# Minibinder mutations against phosphoribosylaminoimidazole-succinocarboxamide synthase

The binder covers a mixed surface of helices, loops and strands on phosphoribosylaminoimidazole-succinocarboxamide synthase from Nitrososphaerota. It has 64 residues, arranged as three helices and a C-terminal tail. All structures and binding effects here are computed, and none comes from experiment.

Target sequence: MKLIRKGKVKDIYETNNNTLIFSFSNRISAFDVILNDEIPYKGKVLCDFALYWFKILKGKNHFRRRVDTDKIEVGKLNMIPIECVVRSYLYGSLYTRYLQNSIEISGTEEYFANNDLQLASKLPGLVFDPTTKSDQHDKPLSETQILKNRLLNETELMQLKKQSLDLFEQVNTIVSDSGFILSDIKFEFGKDPITGEIILGDSIGPDEFRIWNKGDYQVGHIQDSYDKQILRDWLEGIGFRKEVEKCNNNRLEPNIPKLPKEIIEKISQRYVDAYERITRSTFSRLD

Starting binder: MPEEFKEMFEELRKKRDEDPAEFLKLLKQLMKAYNEVKDSLSEAEKEEFDREVFYLFGLDPDDY

Each round mutates the baseline, the best design so far, and is compared with it.

## Round 1: R13K, L27A, E48A, E52A

These four mutations are predicted to leave binding about as strong as before. On helix 1, K13 stays near target R241 and also approaches K242, so like charges still meet. The alanines give up L27's packing on target L99 and E52's salt bridge to target R241, and binder Y55 loses its hydrogen bond to target E245. These contacts may be dispensable, or the effects may cancel. The baseline stays.

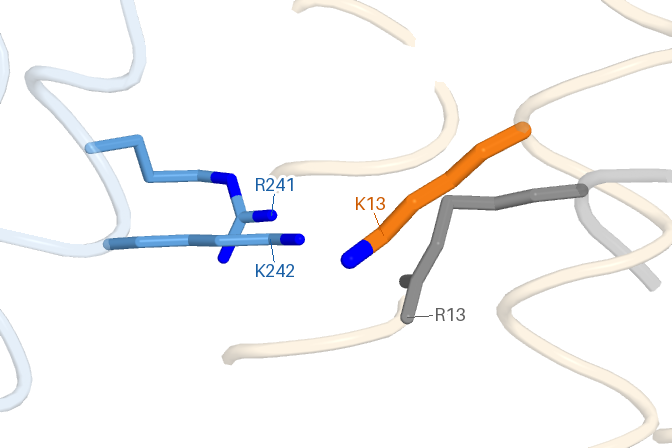
R13K beside target R241 and K242, with the old side chain gray, the new one orange and target residues blue. Here and below, any dashes link polar atoms that lie close in one sampled model; the discussion ignores those that don't recur across predictions.

## Round 2: Y55W

Y55W probably makes a worse binder in the model and is dropped. On helix 3, the tyrosine packs against target F31, R241 and E245 and hydrogen-bonds to E245. Tryptophan trades the E245 contacts for V244, while binder F54 leaves target T96. Round 1 tolerates losing that hydrogen bond, so the larger ring's fit may matter more.

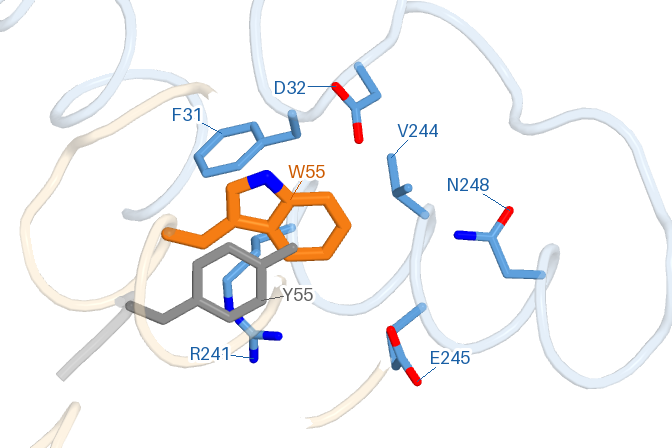
Y55W with target F31, R241, V244 and E245.

## Round 3: Y55W, Y64H

With Y55W and Y64H together, the predicted grip is about the same, and the baseline stays. At the tail's tip, H64 still packs on target V85 and K186 but lacks tyrosine's hydrogen bonds to D184 and the E208 backbone. W55 now reaches target E245, and binder D60 gains a salt bridge to target K228. Compared with round 2, histidine appears to offset the tryptophan's cost, perhaps by letting the tail resettle.

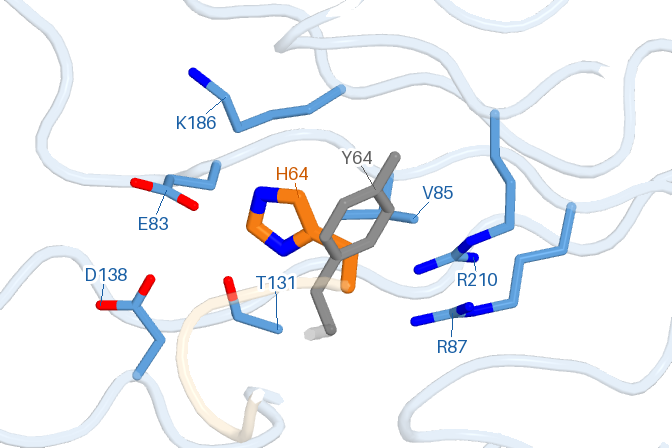
Y64H with target V85, R87, K186 and R210.

## Round 4: Y34L

Y34L is predicted to render the binder less potent and is not kept. Neither side chain at this helix 2 position touches the target steadily. Yet binder Y55 loses target E245, and binder D60 loses its salt bridge to target R232. The effect looks indirect, possibly through packing between the binder's helices.

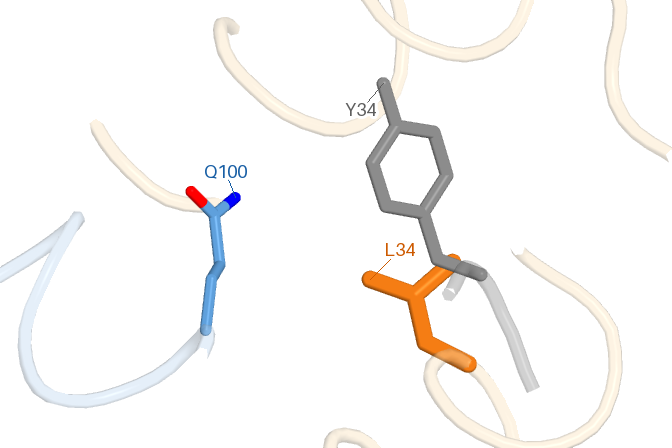
Y34L near target Q100.

## Round 5: F49L, F54Y, Y55F, D63R

This set likely gives a worse binder by computation and is discarded. The model cannot place it reliably, so its new contacts are unknown. In the baseline, F54 packs on target S93 and T96, and tail residue D63 pairs with target R210 and R232. An arginine there could be repelled, though its effect is not isolated.

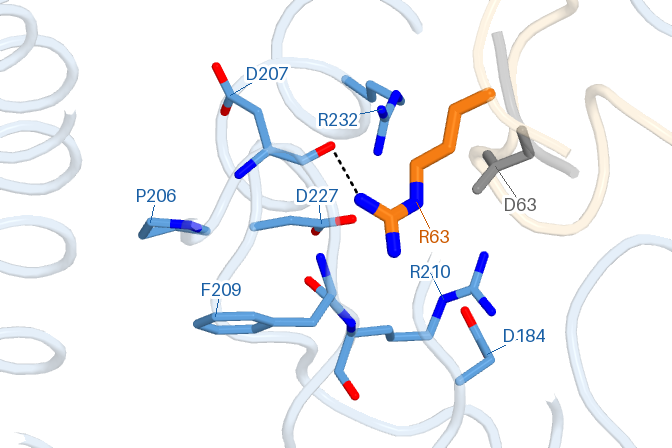
D63R with target D207, R210 and R232.

## Round 6: R16L, M31Q, E48M, R51D

These mutations loosen the modelled grip, so the baseline stands. L16 retains packing on target I222. On helix 2, Q31 keeps target L99 and hydrogen-bonds to the Y98 backbone, but loses methionine's packing on Q100. D51 forfeits the salt bridge to target E245. Reduced nonpolar contact and the charge reversal are both possible causes.

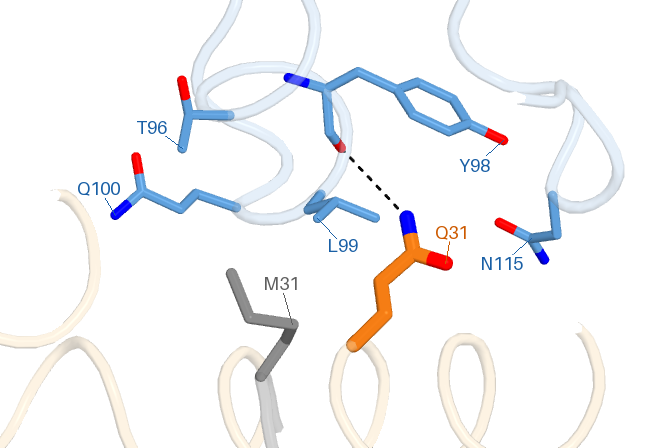
M31Q with target Y98, L99 and Q100.

## Round 7: R13W, M31F

R13W and M31F are predicted to make the binder far more potent, and the pair enters the baseline. W13 replaces a positive charge beside target R241 with a ring that packs on R241 and E236. Binder F31 covers target T96 as well as L99 and Q100, and binder N35 gains a hydrogen bond to the target's L99 backbone. Relieved repulsion and broader packing plausibly help, but neither mutation is tested alone.

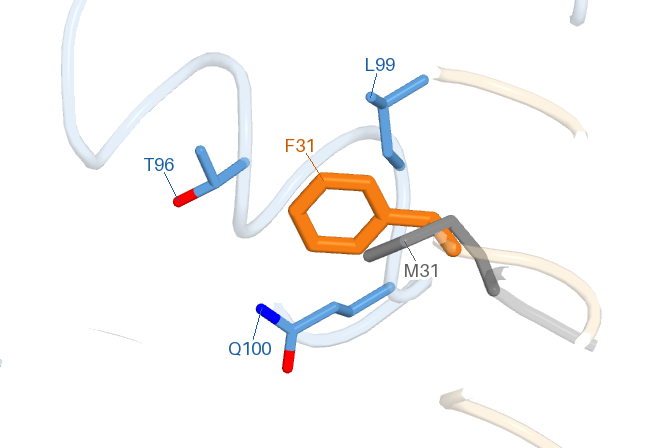
M31F with target T96, L99 and Q100.

## Round 8: D50L

D50L probably yields a better binder in the model and is carried forward. On helix 3, aspartate only grazes target Q100, and leucine only grazes T96 and Q100. Nearby, binder F54 gains packing on target G92, and binder L59 on target Y91. Removing a charge from the interface edge may help the helix settle, since direct contact explains little.

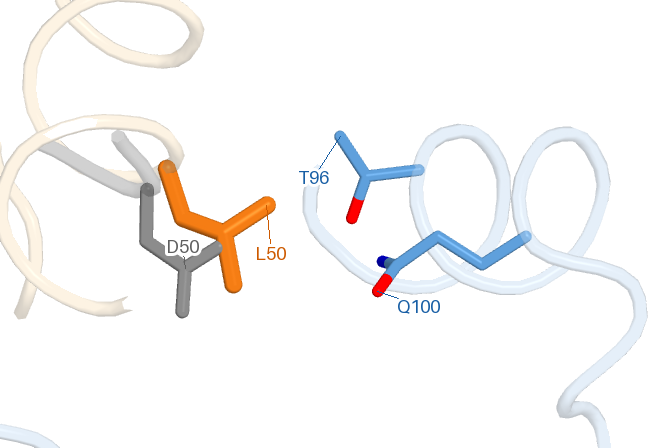
D50L near target T96 and Q100.

## Round 9: E7R, P20A, P61A, Y64F

These four mutations tighten the predicted grip and join the baseline. Before the change, binder Y64 lies against target S93, T131 and P140. F64 instead packs on target V85, D184, I185 and K186, much where the starting tyrosine sits. A61 makes a backbone hydrogen bond to target D32, plausibly helped by the amide hydrogen that proline lacks. A20 keeps contact with target H221, and R7 has no steady partner. The tail is the likeliest source of the gain, though that is an inference.

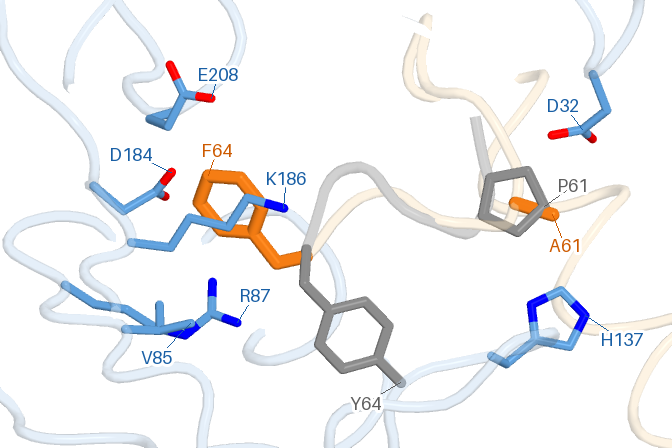
Y64F and P61A with target D32, V85, D184 and K186.

## Round 10: F54A, F57K, D62G, F64H

This combination is expected to render the binder far less potent and is dropped. A54 abandons target G92, S93 and T96. K57 hydrogen-bonds to target G92 and T96 but loses the ring's packing on Y91, Y95 and T96. G62 gives up a salt bridge to target K8, while H64 stays near target V85 and K186. Stripping two rings from helix 3 may cost more than the new polar contacts repay.

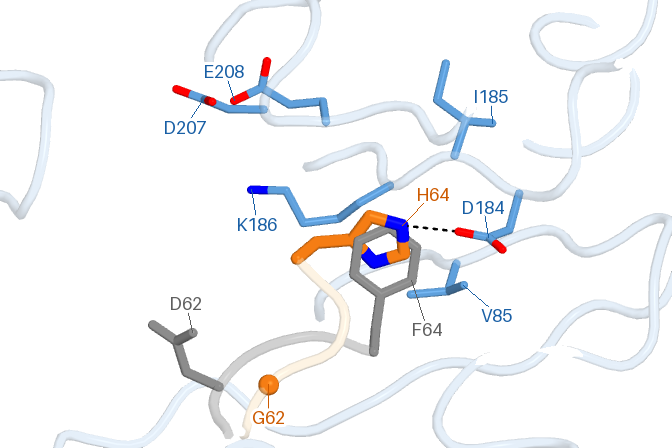
F64H and D62G with target V85, D184 and K186, the old binder overlaid on the new pose.

## Round 11: R16D, L50I, F57I, L59R

The model suggests a much worse binder from these mutations, and none is kept. D16 loses target I222, and I57 makes only glancing contacts where phenylalanine lies against target Y91, Y95, T96 and I222. I50 meets target Q100, and R59 reaches target Y91 and I222. The whole binder shifts and F54 leaves target G92 and T96, suggesting that helix 3 no longer seats well.

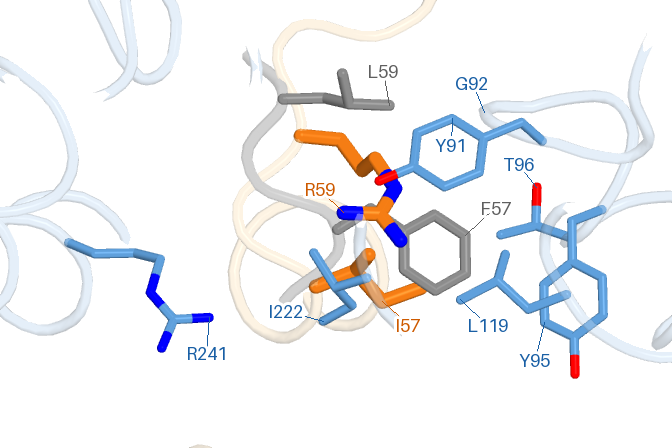
F57I and L59R with target Y91, Y95, T96 and I222.

## Round 12: Y34P, L56I

Y34P and L56I greatly loosen the computed grip, leaving the baseline in place. Binder Y34 by now packs on target Q100, a contact proline loses, while I56 meets target R241. The binder moves, pulling W13, R16 and A20 off target R241, I222 and H221. Proline interrupts helical hydrogen bonding, so a distorted helix 2 is a reasonable suspect.

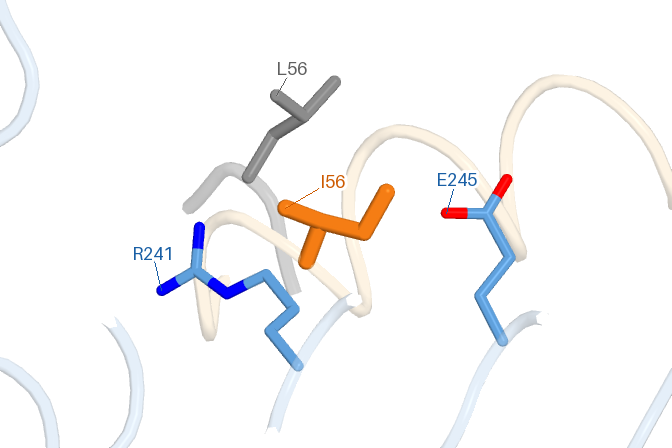
L56I with target R241 and E245.

## Round 13: A21K, K38E, E52N, F57Q

These mutations are predicted to leave potency roughly equal and are not adopted. Q57 keeps the backbone hydrogen bond to target Y91, packs on Y91, G92 and I222, and hydrogen-bonds to G92 and T96. N52 turns a like-charge encounter with target E245 into a hydrogen bond, whereas E38 loses lysine's bond to the target's Q100 backbone. Position 57 apparently need not be aromatic in this setting. K57 makes similar contacts in round 10, so that decline may stem from its charge or its companion mutations.

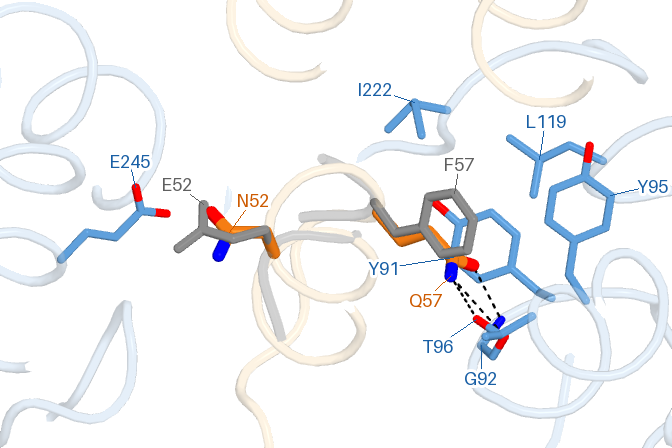
F57Q and E52N with target Y91, G92, T96, I222 and E245.

## Round 14: L27Q, F54L, F57Y, L59I

This set probably gives a worse binder, as modelled, and is discarded. Q27 loses target L99, and L54 retains only target G92 of phenylalanine's three partners. Y57 gains target L119 but stops packing on Y91 and T96, although I59 picks up Y91. Thinner coverage of the target helix around T96 may explain the decline.

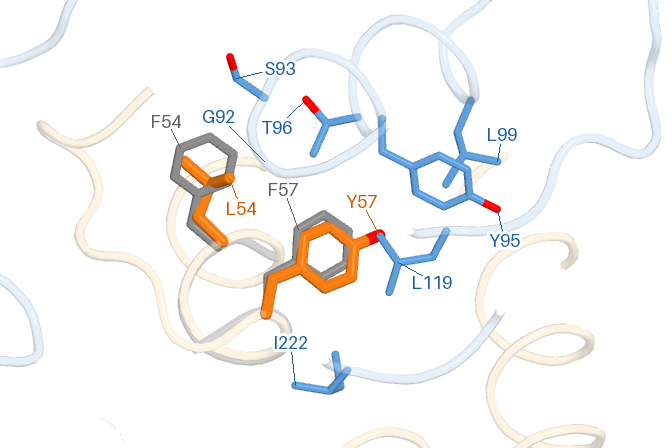
F57Y and F54L with target G92, S93, Y95, T96 and L119.

## Round 15: F23I, L24Y, E47N, A61N

These mutations weaken the predicted grip, and the baseline stays. On helix 2, I23 loses packing on target I222. Y24 leaves target L119 and G220 to hydrogen-bond with N115 and D116. Binder R16 and L27 also lose target I222 and L99, while N61 preserves the backbone bond to target D32. The new polar contacts seem not to replace the nonpolar ones.

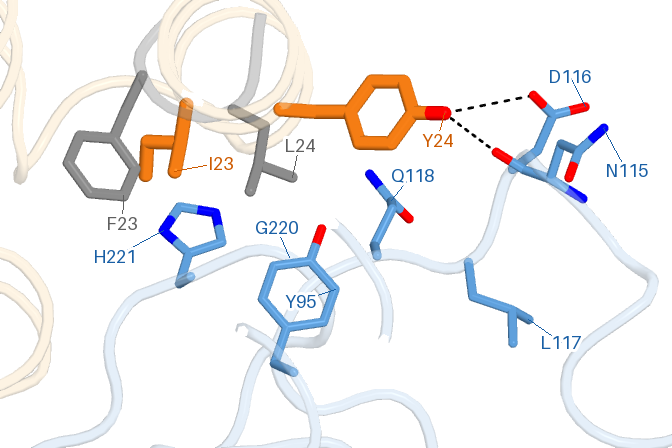
L24Y and F23I with target N115, D116, Q118, G220 and H221.

## Round 16: Y55F, F57Y, L59F, D60S

These four are expected to make the binder much less potent and are dropped. F55 still packs on target F31 and D32 but, lacking the hydroxyl, hydrogen-bonds to neither. S60 loses aspartate's salt bridge to target R232 and its bond to the target's F31 backbone. F59 gains packing on target Y91, G92 and R210, but Y57 leaves target Y91, Y95 and T96. Losing polar anchors where helix 3 meets the tail probably contributes.

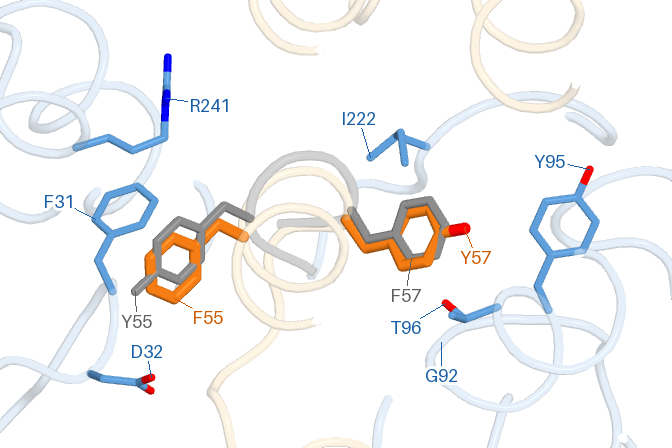
F57Y and Y55F with target F31, D32, G92, Y95 and I222.

## Round 17: F31V, Y34E, Y55R, G58R

The prediction for this set is a far worse binder, so it is not kept. V31 no longer reaches target T96, E34 only brushes target Q100, and binder N35 and K38 lose their hydrogen bonds to the target backbone. R55 forms a salt bridge with target D32, and R58 with target D224 and D233. Even these new charge pairs apparently cannot make up for the lost rings.

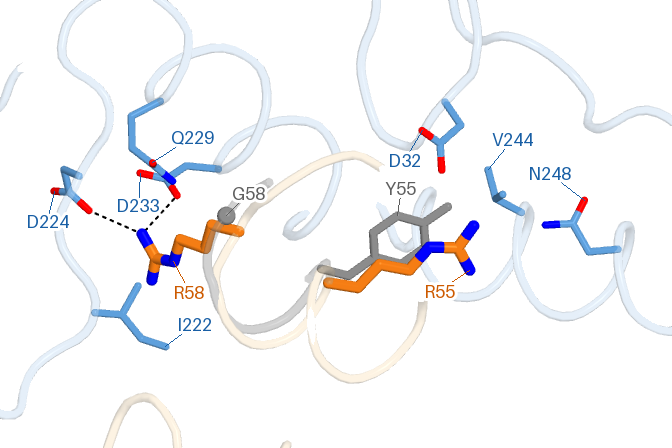
Y55R and G58R with target D32, D224 and D233.

## The resulting design

The best design comes from round 9 and carries E7R, R13W, P20A, M31F, D50L, P61A and Y64F. It is predicted to bind far better than the start, with a confidently modelled interface.

Final binder: MPEEFKRMFEELWKKRDEDAAEFLKLLKQLFKAYNEVKDSLSEAEKEEFLREVFYLFGLDADDF

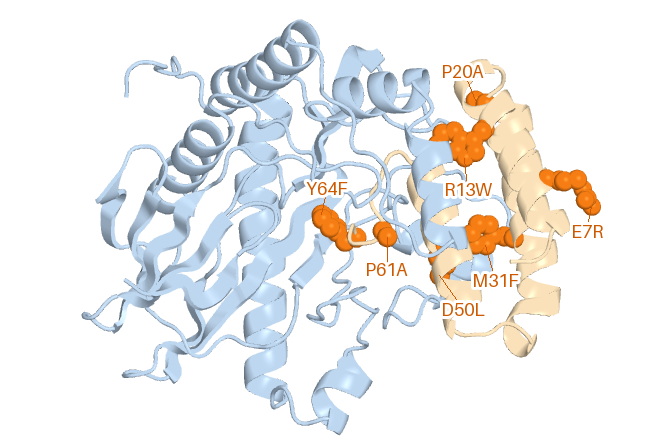
The final complex, with the target pale blue, the binder pale orange and side chains that differ from the start as orange spheres.

## What this target wants

The predictions favor broad nonpolar coverage of the target from Y91 to Q100, supplied by binder F31, F54 and F57, with an uncharged L50 alongside. Glutamine is tolerated at binder position 57 in one combination. They also favor binder W13 against target R241, and binder F23 and L24 against target I222 and L119.

Toward the tail, the favored pattern is more polar: binder Y55 hydrogen-bonding to target F31 and D32, a free backbone amide at 61, and aspartates at 60, 62 and 63 facing target R232, K8 and R210. Binder F64 ends the chain against target V85 and K186.

The predictions disfavor replacing binder Y34, shrinking the rings at 31 and 54, removing the tail's acidic residues, and trading packing for extra polar contacts. Most of these lessons come from grouped mutations, so they are firmer for regions than for single residues.